# Side-chain replacements in a minibinder against a YdhG-like domain-containing protein

The starting design is a 68-residue minibinder with two main helices. The model cannot place it reliably on its target, a YdhG-like domain-containing protein, so its contacts are unknown. All structures and binding outcomes here are computational estimates, and none has been measured.

Target sequence, possibly one domain of the protein: MRNYKAKDVDSYIDSSKVEARPHLKELRKLVKSTILNVDEKISWGVPFYRYHGLLVGFSAFKNHVGFGFAFVLQDNDRKILEEKGYATGKKTIQIKFDQKVPVTAIRQILKTQAKVNEAI

Starting binder sequence: SKKINIKNMTPEEERDIRRRLIILVQMFVMRGSMILDSGGGSPEAQKLYRKVERYFLEDLEEILDEIQ

This is the structural model for those sequences.
């Protein structure tokens, strides 16, 4: 859900529906703990993270959080996530509010995308 | 905060602007991808985002690969 009035990620989370807040908080912590010194901002009404370029952004939707990456996901990463029951797009992961955040998979994808950014 | 004269850019300034524009397009495409993959937006908006994703995402990735 877009929130063009949110000034920072704290405000975005606090203004989000109650059902989404645990996942939003966990994903924020996961990004910031995986990539040290990531730049956190609100852009286009949602949280975006930069590390030597665009890294990841996420947004709450009706029944899930959409987690988007700067680059197309590797086929193996998508296959593993889909086998575990997560819907994916070319560069997105959808995490329903009743699903656990796939911490290990996201952490690995973040590290891979961060290395791509460093090489550019 | 530094003003750049587009007609007289240094090579370094040109690379910085290109990188910033690429990031802006990536953010637009990423935001659109989250919407499309979540079934959001009108049918017309979905068609527009799919078209943007197809044409600009592929070109952007080629540019990023060349910059390496």

Each design makes replacements in the current lead, the best binder so far, and is compared with it.

## Aspartate in place of Glu58

This replacement shortens an acidic side chain in the binder's second helix, where Glu58 has no known partner. Predicted affinity stays about level, and the replacement is not kept. The binder's placement remains uncertain.

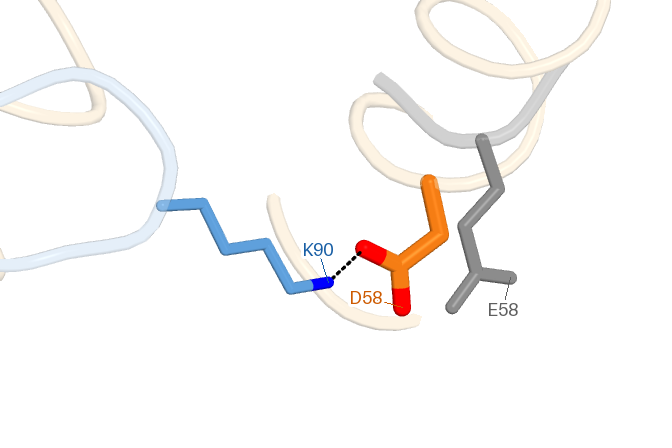
Aspartate (orange) in place of Glu58 (gray), with target Lys90 (blue) and the old binder laid onto the new pose. Only one of the repeated predictions is pictured each time, with dashes for its possible hydrogen bonds; the text goes by what most predictions agree on, which may be fewer bonds.

## Isoleucine in place of Phe28

In the first helix, a branched aliphatic side chain replaces an aromatic ring whose contacts are unknown. The model finds binding about as likely as before, and Phe28 stays. No dependable pose emerges.

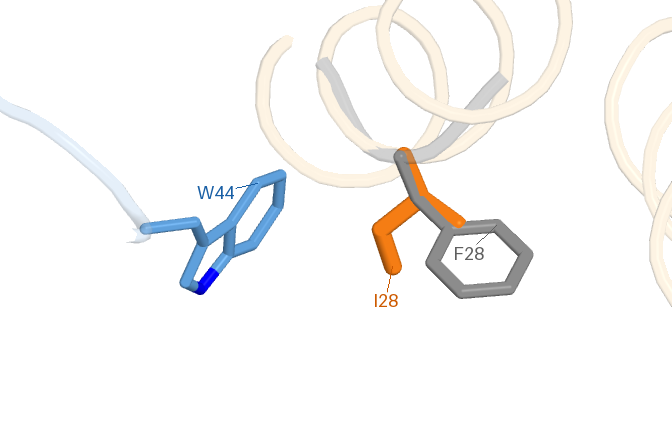
Isoleucine in place of Phe28, with target Trp44.

## Tyrosine in place of Met30 and glutamate in place of Arg31

This design adds a ring and reverses a charge at adjacent first-helix positions, neither with established contacts. It is predicted to bind worse and is dropped. The pose is still unsettled, and the loss could come from either replacement.

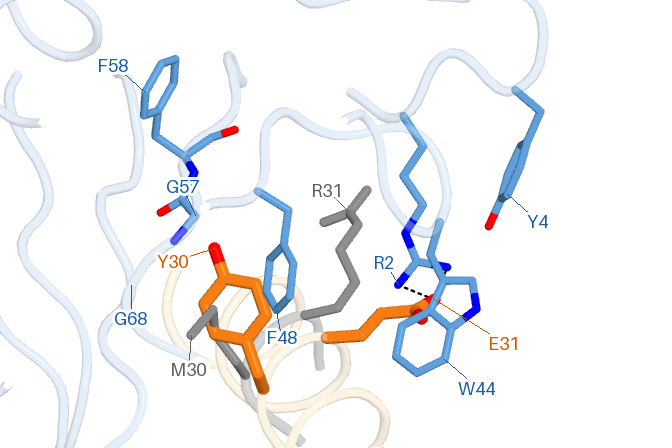
Tyrosine in place of Met30 and glutamate in place of Arg31, with target residues including Trp44, Phe48 and Phe58.

## Methionine in place of Arg31 and alanine in place of Asp37

Two charged first-helix residues with no assigned partners become nonpolar. The predicted effect is neutral, so the current lead stands. Removing both charges is not enough to give the binder a definite position.

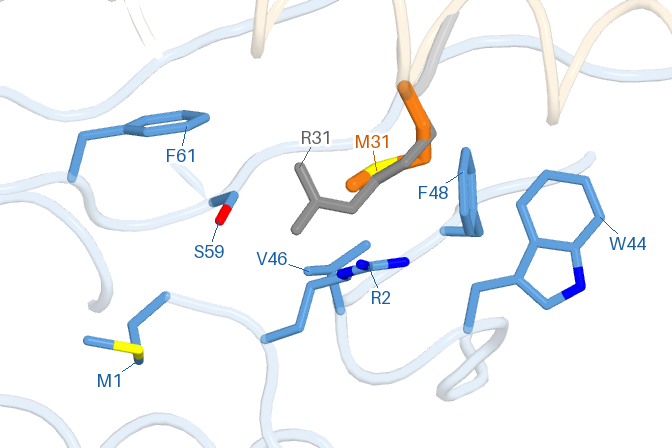
Methionine in place of Arg31, with target residues including Trp44, Val46 and Phe48.

## Methionine in place of Leu24 and tyrosine in place of Met34

The first helix receives a more flexible chain at 24 and a bulky ring at 34; what the old residues touch is unknown. Predicted affinity falls, and both replacements are discarded. There are no trustworthy contacts to explain the decline.

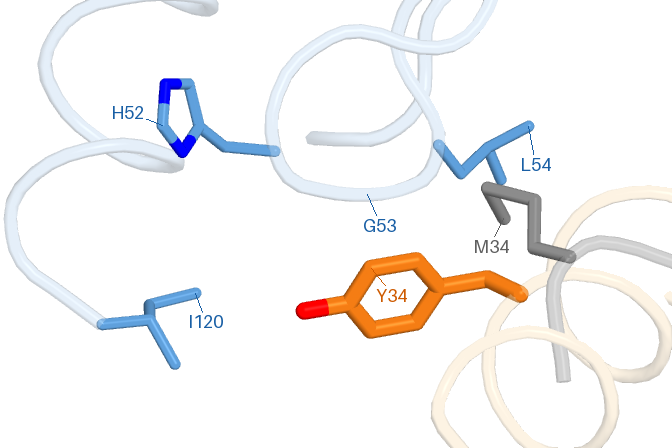
Tyrosine in place of Met34, with target His52, Gly53, Leu54 and Ile120, and the old binder overlaid on the new pose.

## Lysine in place of Asp37 and phenylalanine in place of Leu64

A charge reversal in the first helix accompanies a larger hydrophobic residue in the second, both at positions without known partners. The pair is predicted to diminish binding and is not carried forward. With the pose unresolved, the cause remains open.

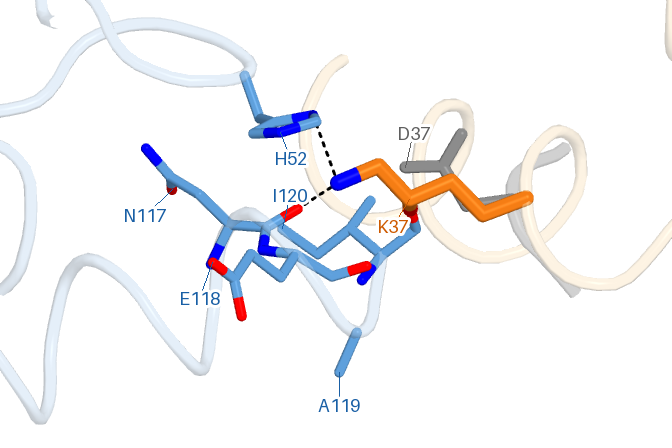
Lysine in place of Asp37, with target His52 and Asn117 through Ile120, and the old binder laid onto the new pose.

## Alanine in place of Ile23 and phenylalanine in place of Gln26

These first-helix replacements trim one side chain and make another aromatic, with the original contacts undetermined. By the model, this design is less likely to bind, and it is set aside. Its placement is too uncertain to suggest why.

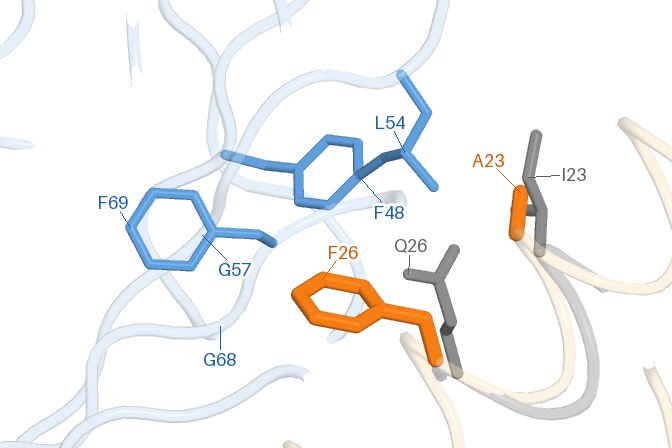
Alanine in place of Ile23 and phenylalanine in place of Gln26, with target residues including Phe48, Leu54 and Phe69, and the old binder superimposed.

## Valine in place of Gln26 and glutamate in place of Arg31

Here a polar residue becomes hydrophobic and a basic one becomes acidic, neither having a defined partner. The predicted effect is negative, and the starting design remains the current lead. No reliable pose appears. Both designs with Glu31 fare worse, which may mean that an acid is unwelcome there, although each carries a second replacement.

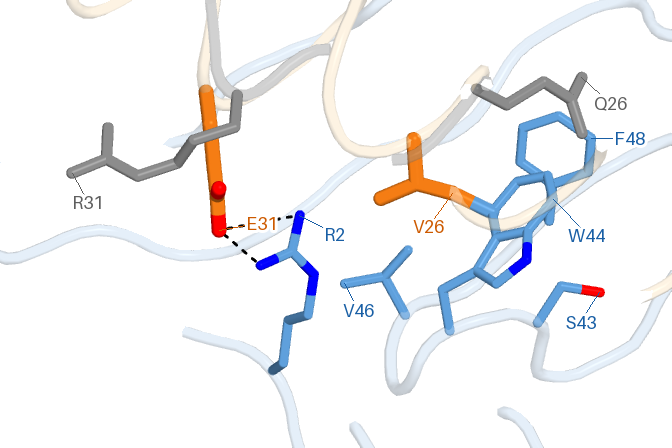
Valine in place of Gln26 and glutamate in place of Arg31, with target residues including Trp44, Val46 and Phe48, and the old binder superimposed.

## Isoleucine in place of Asp37

A branched hydrophobic residue replaces a small acid whose contacts are unknown. The design is predicted to bind worse, so Asp37 stays. A large nonpolar group may suit this position poorly, but there is no firm pose to support that inference.

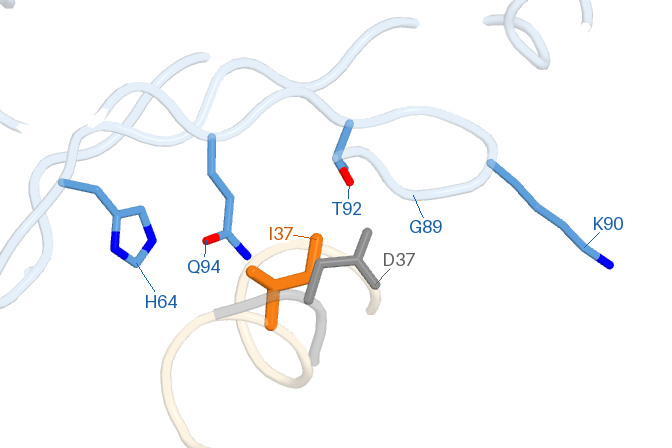
Isoleucine in place of Asp37, with target residues including His64, Thr92 and Gln94.

## Valine in place of Leu64 and serine in place of Ile67

Both replacements reduce hydrophobic bulk near the binder's C terminus, in the second helix and the following loop, where no contacts are established. Predicted affinity hardly moves, and neither is retained. The binder still lacks a settled position.

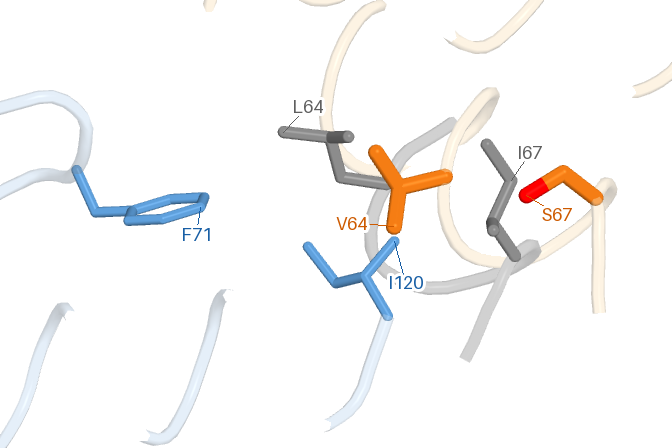
Valine in place of Leu64 and serine in place of Ile67, with target Phe71 and Ile120.

## Leucine in place of Met30

A flexible first-helix methionine with no known partners gives way to a branched side chain of similar size. This replacement is predicted to boost binding, and the design becomes the current lead.

The model now places the binder with confidence, with Leu30 resting against target Phe48, Leu54, Gly68, Phe69 and Lys91. Leucine favors helices and has less flexibility to lose on burial than methionine, which probably suits this largely hydrophobic patch. The earlier tyrosine may be too large or polar for it, though that design also carries Glu31.

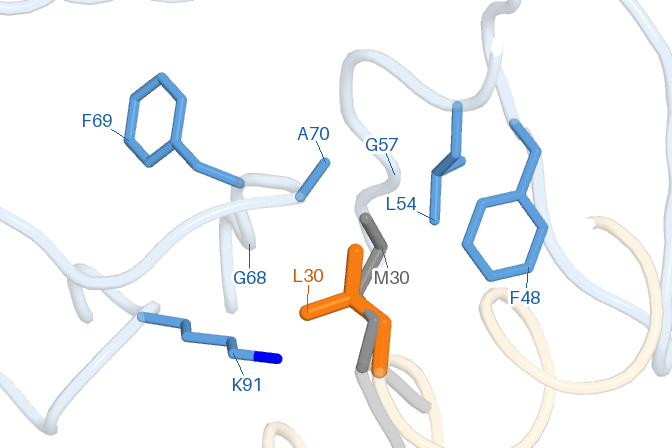
Leucine in place of Met30, with target residues including Phe48, Leu54, Gly68, Phe69 and Lys91.

## Aspartate in place of Glu62

This design shortens Glu62, a second-helix residue that makes no lasting contact with the target. It is predicted to bind about as well as the current lead and is not adopted. Aspartate finds no regular partner either, which probably explains why the length matters little.

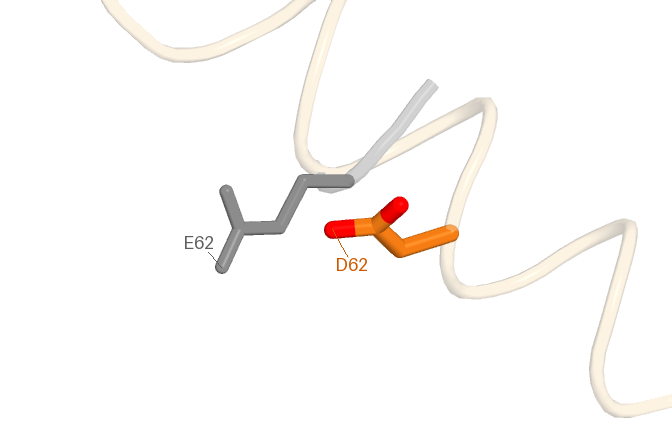
Aspartate in place of Glu62, with no target residue near enough to draw.

## Valine in place of Ile23 and tyrosine in place of Arg31

Both replacements lie in the first helix. In the current lead, Ile23 lies against target Arg50 and Gly53, while Arg31 touches target Trp44 and Val46 and hydrogen-bonds to the Trp44 backbone. Predicted affinity rises sharply, and this design becomes the current lead, carrying both replacements along with Leu30.

Val23 keeps the same partners as isoleucine. Tyr31 gives up the hydrogen bond but contacts target Phe48 as well as Trp44 and Val46. Nearby, binder Gln26 gains contact with target Leu54, binder Met27 with Trp44, and binder Leu30 with Val56. Met27 leaves target Arg50, and hydrogen bonds disappear between binder Arg19 and the target His52 backbone, and between the binder Leu24 backbone and target Trp44.

A plausible reading is that the tyrosine ring fits this aromatic, nonpolar surface better than a charged arginine, letting the helix settle into packing that outweighs the lost bonds. The neutral design containing Met31 hints that hydrophobicity alone is insufficient, although it lacks Leu30. Neither Val23 nor Tyr31 is tried alone, so the gain belongs to the pair.

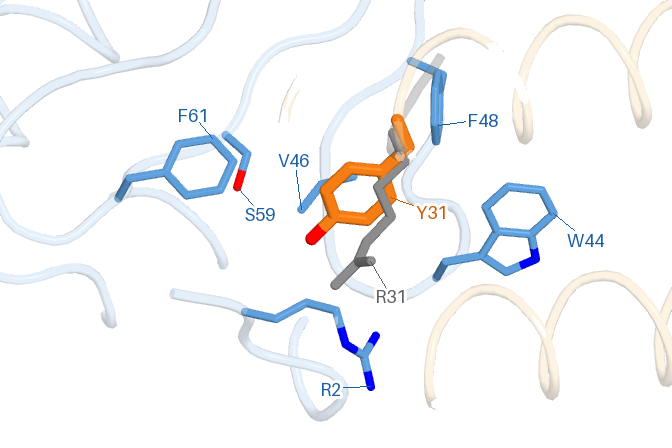
Tyrosine in place of Arg31, with target residues including Trp44, Val46 and Phe48.

## Lysine in place of Ile6

A positive charge enters the binder's N-terminal loop, where Ile6 has no persistent target partner. The predicted effect is negligible, and Ile6 stays. Lysine likewise fails to engage the target. Contacts from binder Ser33 to target Lys91 and from binder Met34 to target Gly57 drop out, apparently at little cost.

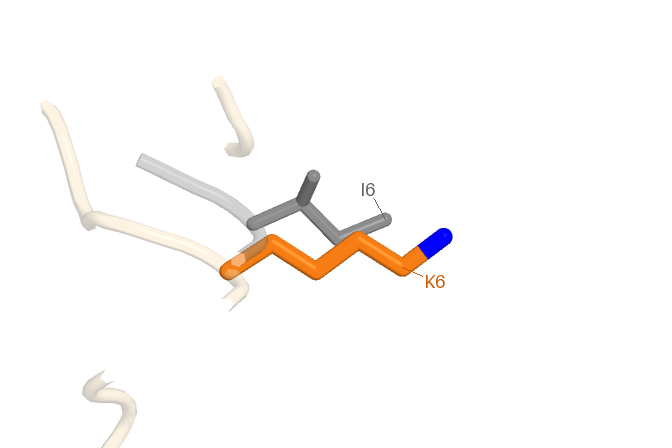
Lysine in place of Ile6, with no target residue close enough to show.

## Tryptophan in place of Phe28

This replacement enlarges a first-helix ring that leans on target Trp44. By the model, binding is about equally likely, so the current lead is unchanged. Trp28 touches the same residue, while binder Leu30 and Ser33 lose contact with target Lys91. The larger ring reaches no new partner, which may be why it adds nothing.

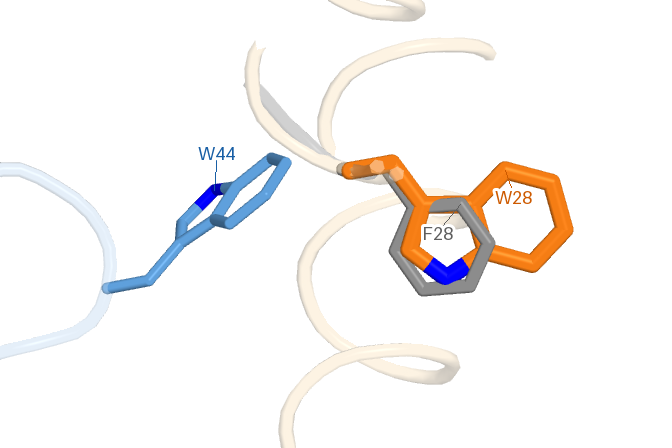
Tryptophan in place of Phe28, with target Trp44.

## Histidine in place of Lys51 and isoleucine in place of Asp59

In the second helix, Lys51 has no consistent target contact, whereas Asp59 hydrogen-bonds to target Trp44. With both replaced, the design is predicted to bind far worse and is discarded.

His51 touches target Arg2 and Tyr4 and hydrogen-bonds to the latter. Ile59 rests against Trp44, but its side chain cannot form a hydrogen bond. Elsewhere, binder Leu30 picks up contact with target Phe48, and binder Met34 loses target Phe67. Removing a polar partner of Trp44 could explain the decline, but so could a poor fit of histidine, and this design cannot separate them. New contacts do not guarantee a better prediction.

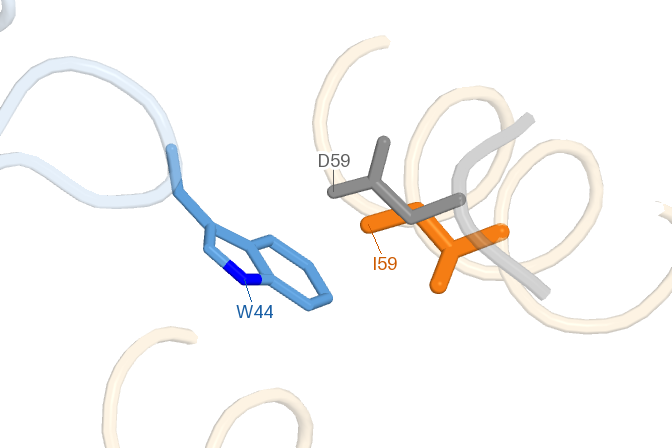
Isoleucine in place of Asp59, with target Trp44.

## Threonine in place of Asp37

In the current lead, first-helix Asp37 hydrogen-bonds to target Thr92 and, through its own backbone, to target Gln94. With threonine there, predicted affinity is essentially unchanged, and the replacement is not kept.

Thr37 only grazes Gln94, and binder Leu30 loses contact with target Leu54, Val56 and Lys91. The contacts do not explain why these losses cost so little. Across the designs, small residues seem tolerated at 37 while isoleucine and lysine accompany declines, though backgrounds and companion replacements differ.

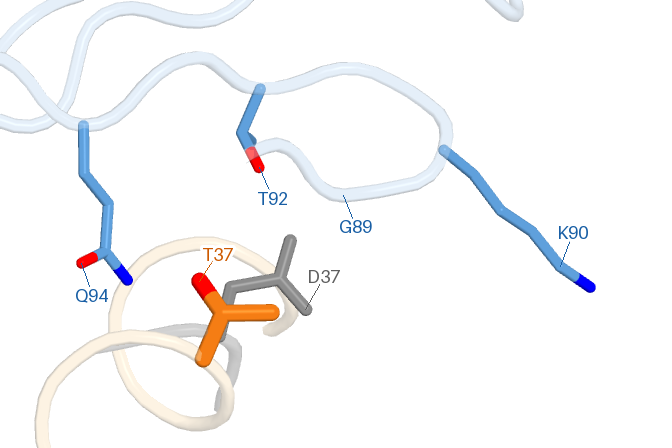
Threonine in place of Asp37, with target Gly89, Lys90, Thr92 and Gln94.

## Glutamate in place of Asp59

This replacement lengthens the second-helix acid that hydrogen-bonds to target Trp44. It is predicted neither to boost nor to diminish binding appreciably, so Asp59 stays. Glu59 preserves the bond, although binder Leu30 and Ser33 lose target Lys91 and binder Met34 loses target Phe67. Either carboxylate can apparently reach the tryptophan, consistent with a useful polar interaction here.

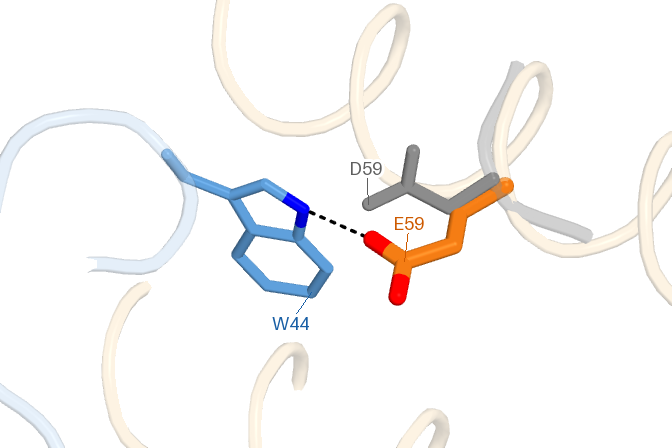
Glutamate in place of Asp59, with target Trp44.

## The design with Val23, Leu30 and Tyr31

The best design overall has valine in place of Ile23, leucine in place of Met30 and tyrosine in place of Arg31. It is predicted to bind far better than the starting design, with a confidently modelled interface.

Final binder sequence: SKKINIKNMTPEEERDIRRRLIVLVQMFVLYGSMILDSGGGSPEAQKLYRKVERYFLEDLEEILDEIQ

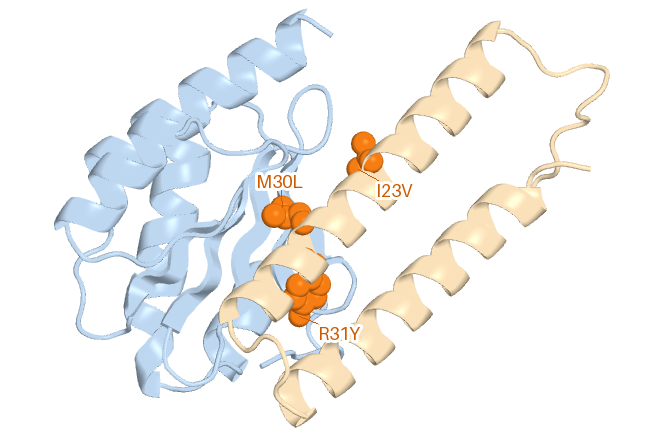
The whole final complex, with the target pale blue, the binder pale orange and side chains that differ from the start as orange spheres.

## What this target wants from a binder

The predictions favor a hydrophobic helix face laid across the target's strands and adjoining loops. Leucine at binder position 30 has the clearest individual support, fitting among target Leu54, Val56, Gly68, Phe69 and Lys91. Valine at 23 and tyrosine at 31 are favored together, with the ring against target Trp44, Val46 and Phe48. Further along, binder Met34 covers target Gly57, Phe58, Phe61, Gly66 and Phe67, and the small polar binder residues Asp37 and Ser38 form hydrogen bonds at target Thr92, Gln94 and His64.

Both helices converge on target Trp44. Binder Leu24, Met27, Phe28, Tyr31, Val52, Tyr55 and Phe56 surround it with aliphatic and aromatic side chains, while either acid at 59 supplies a hydrogen bond.

The predictions disfavor isoleucine at 37 and, strongly, the combination of His51 and Ile59. Glutamate at 31 and tyrosine at 30 or 34 also warrant caution, though that evidence comes only from paired replacements. A larger ring at 28 and the replacements away from the interface, at 6 and 62, offer no predicted gain.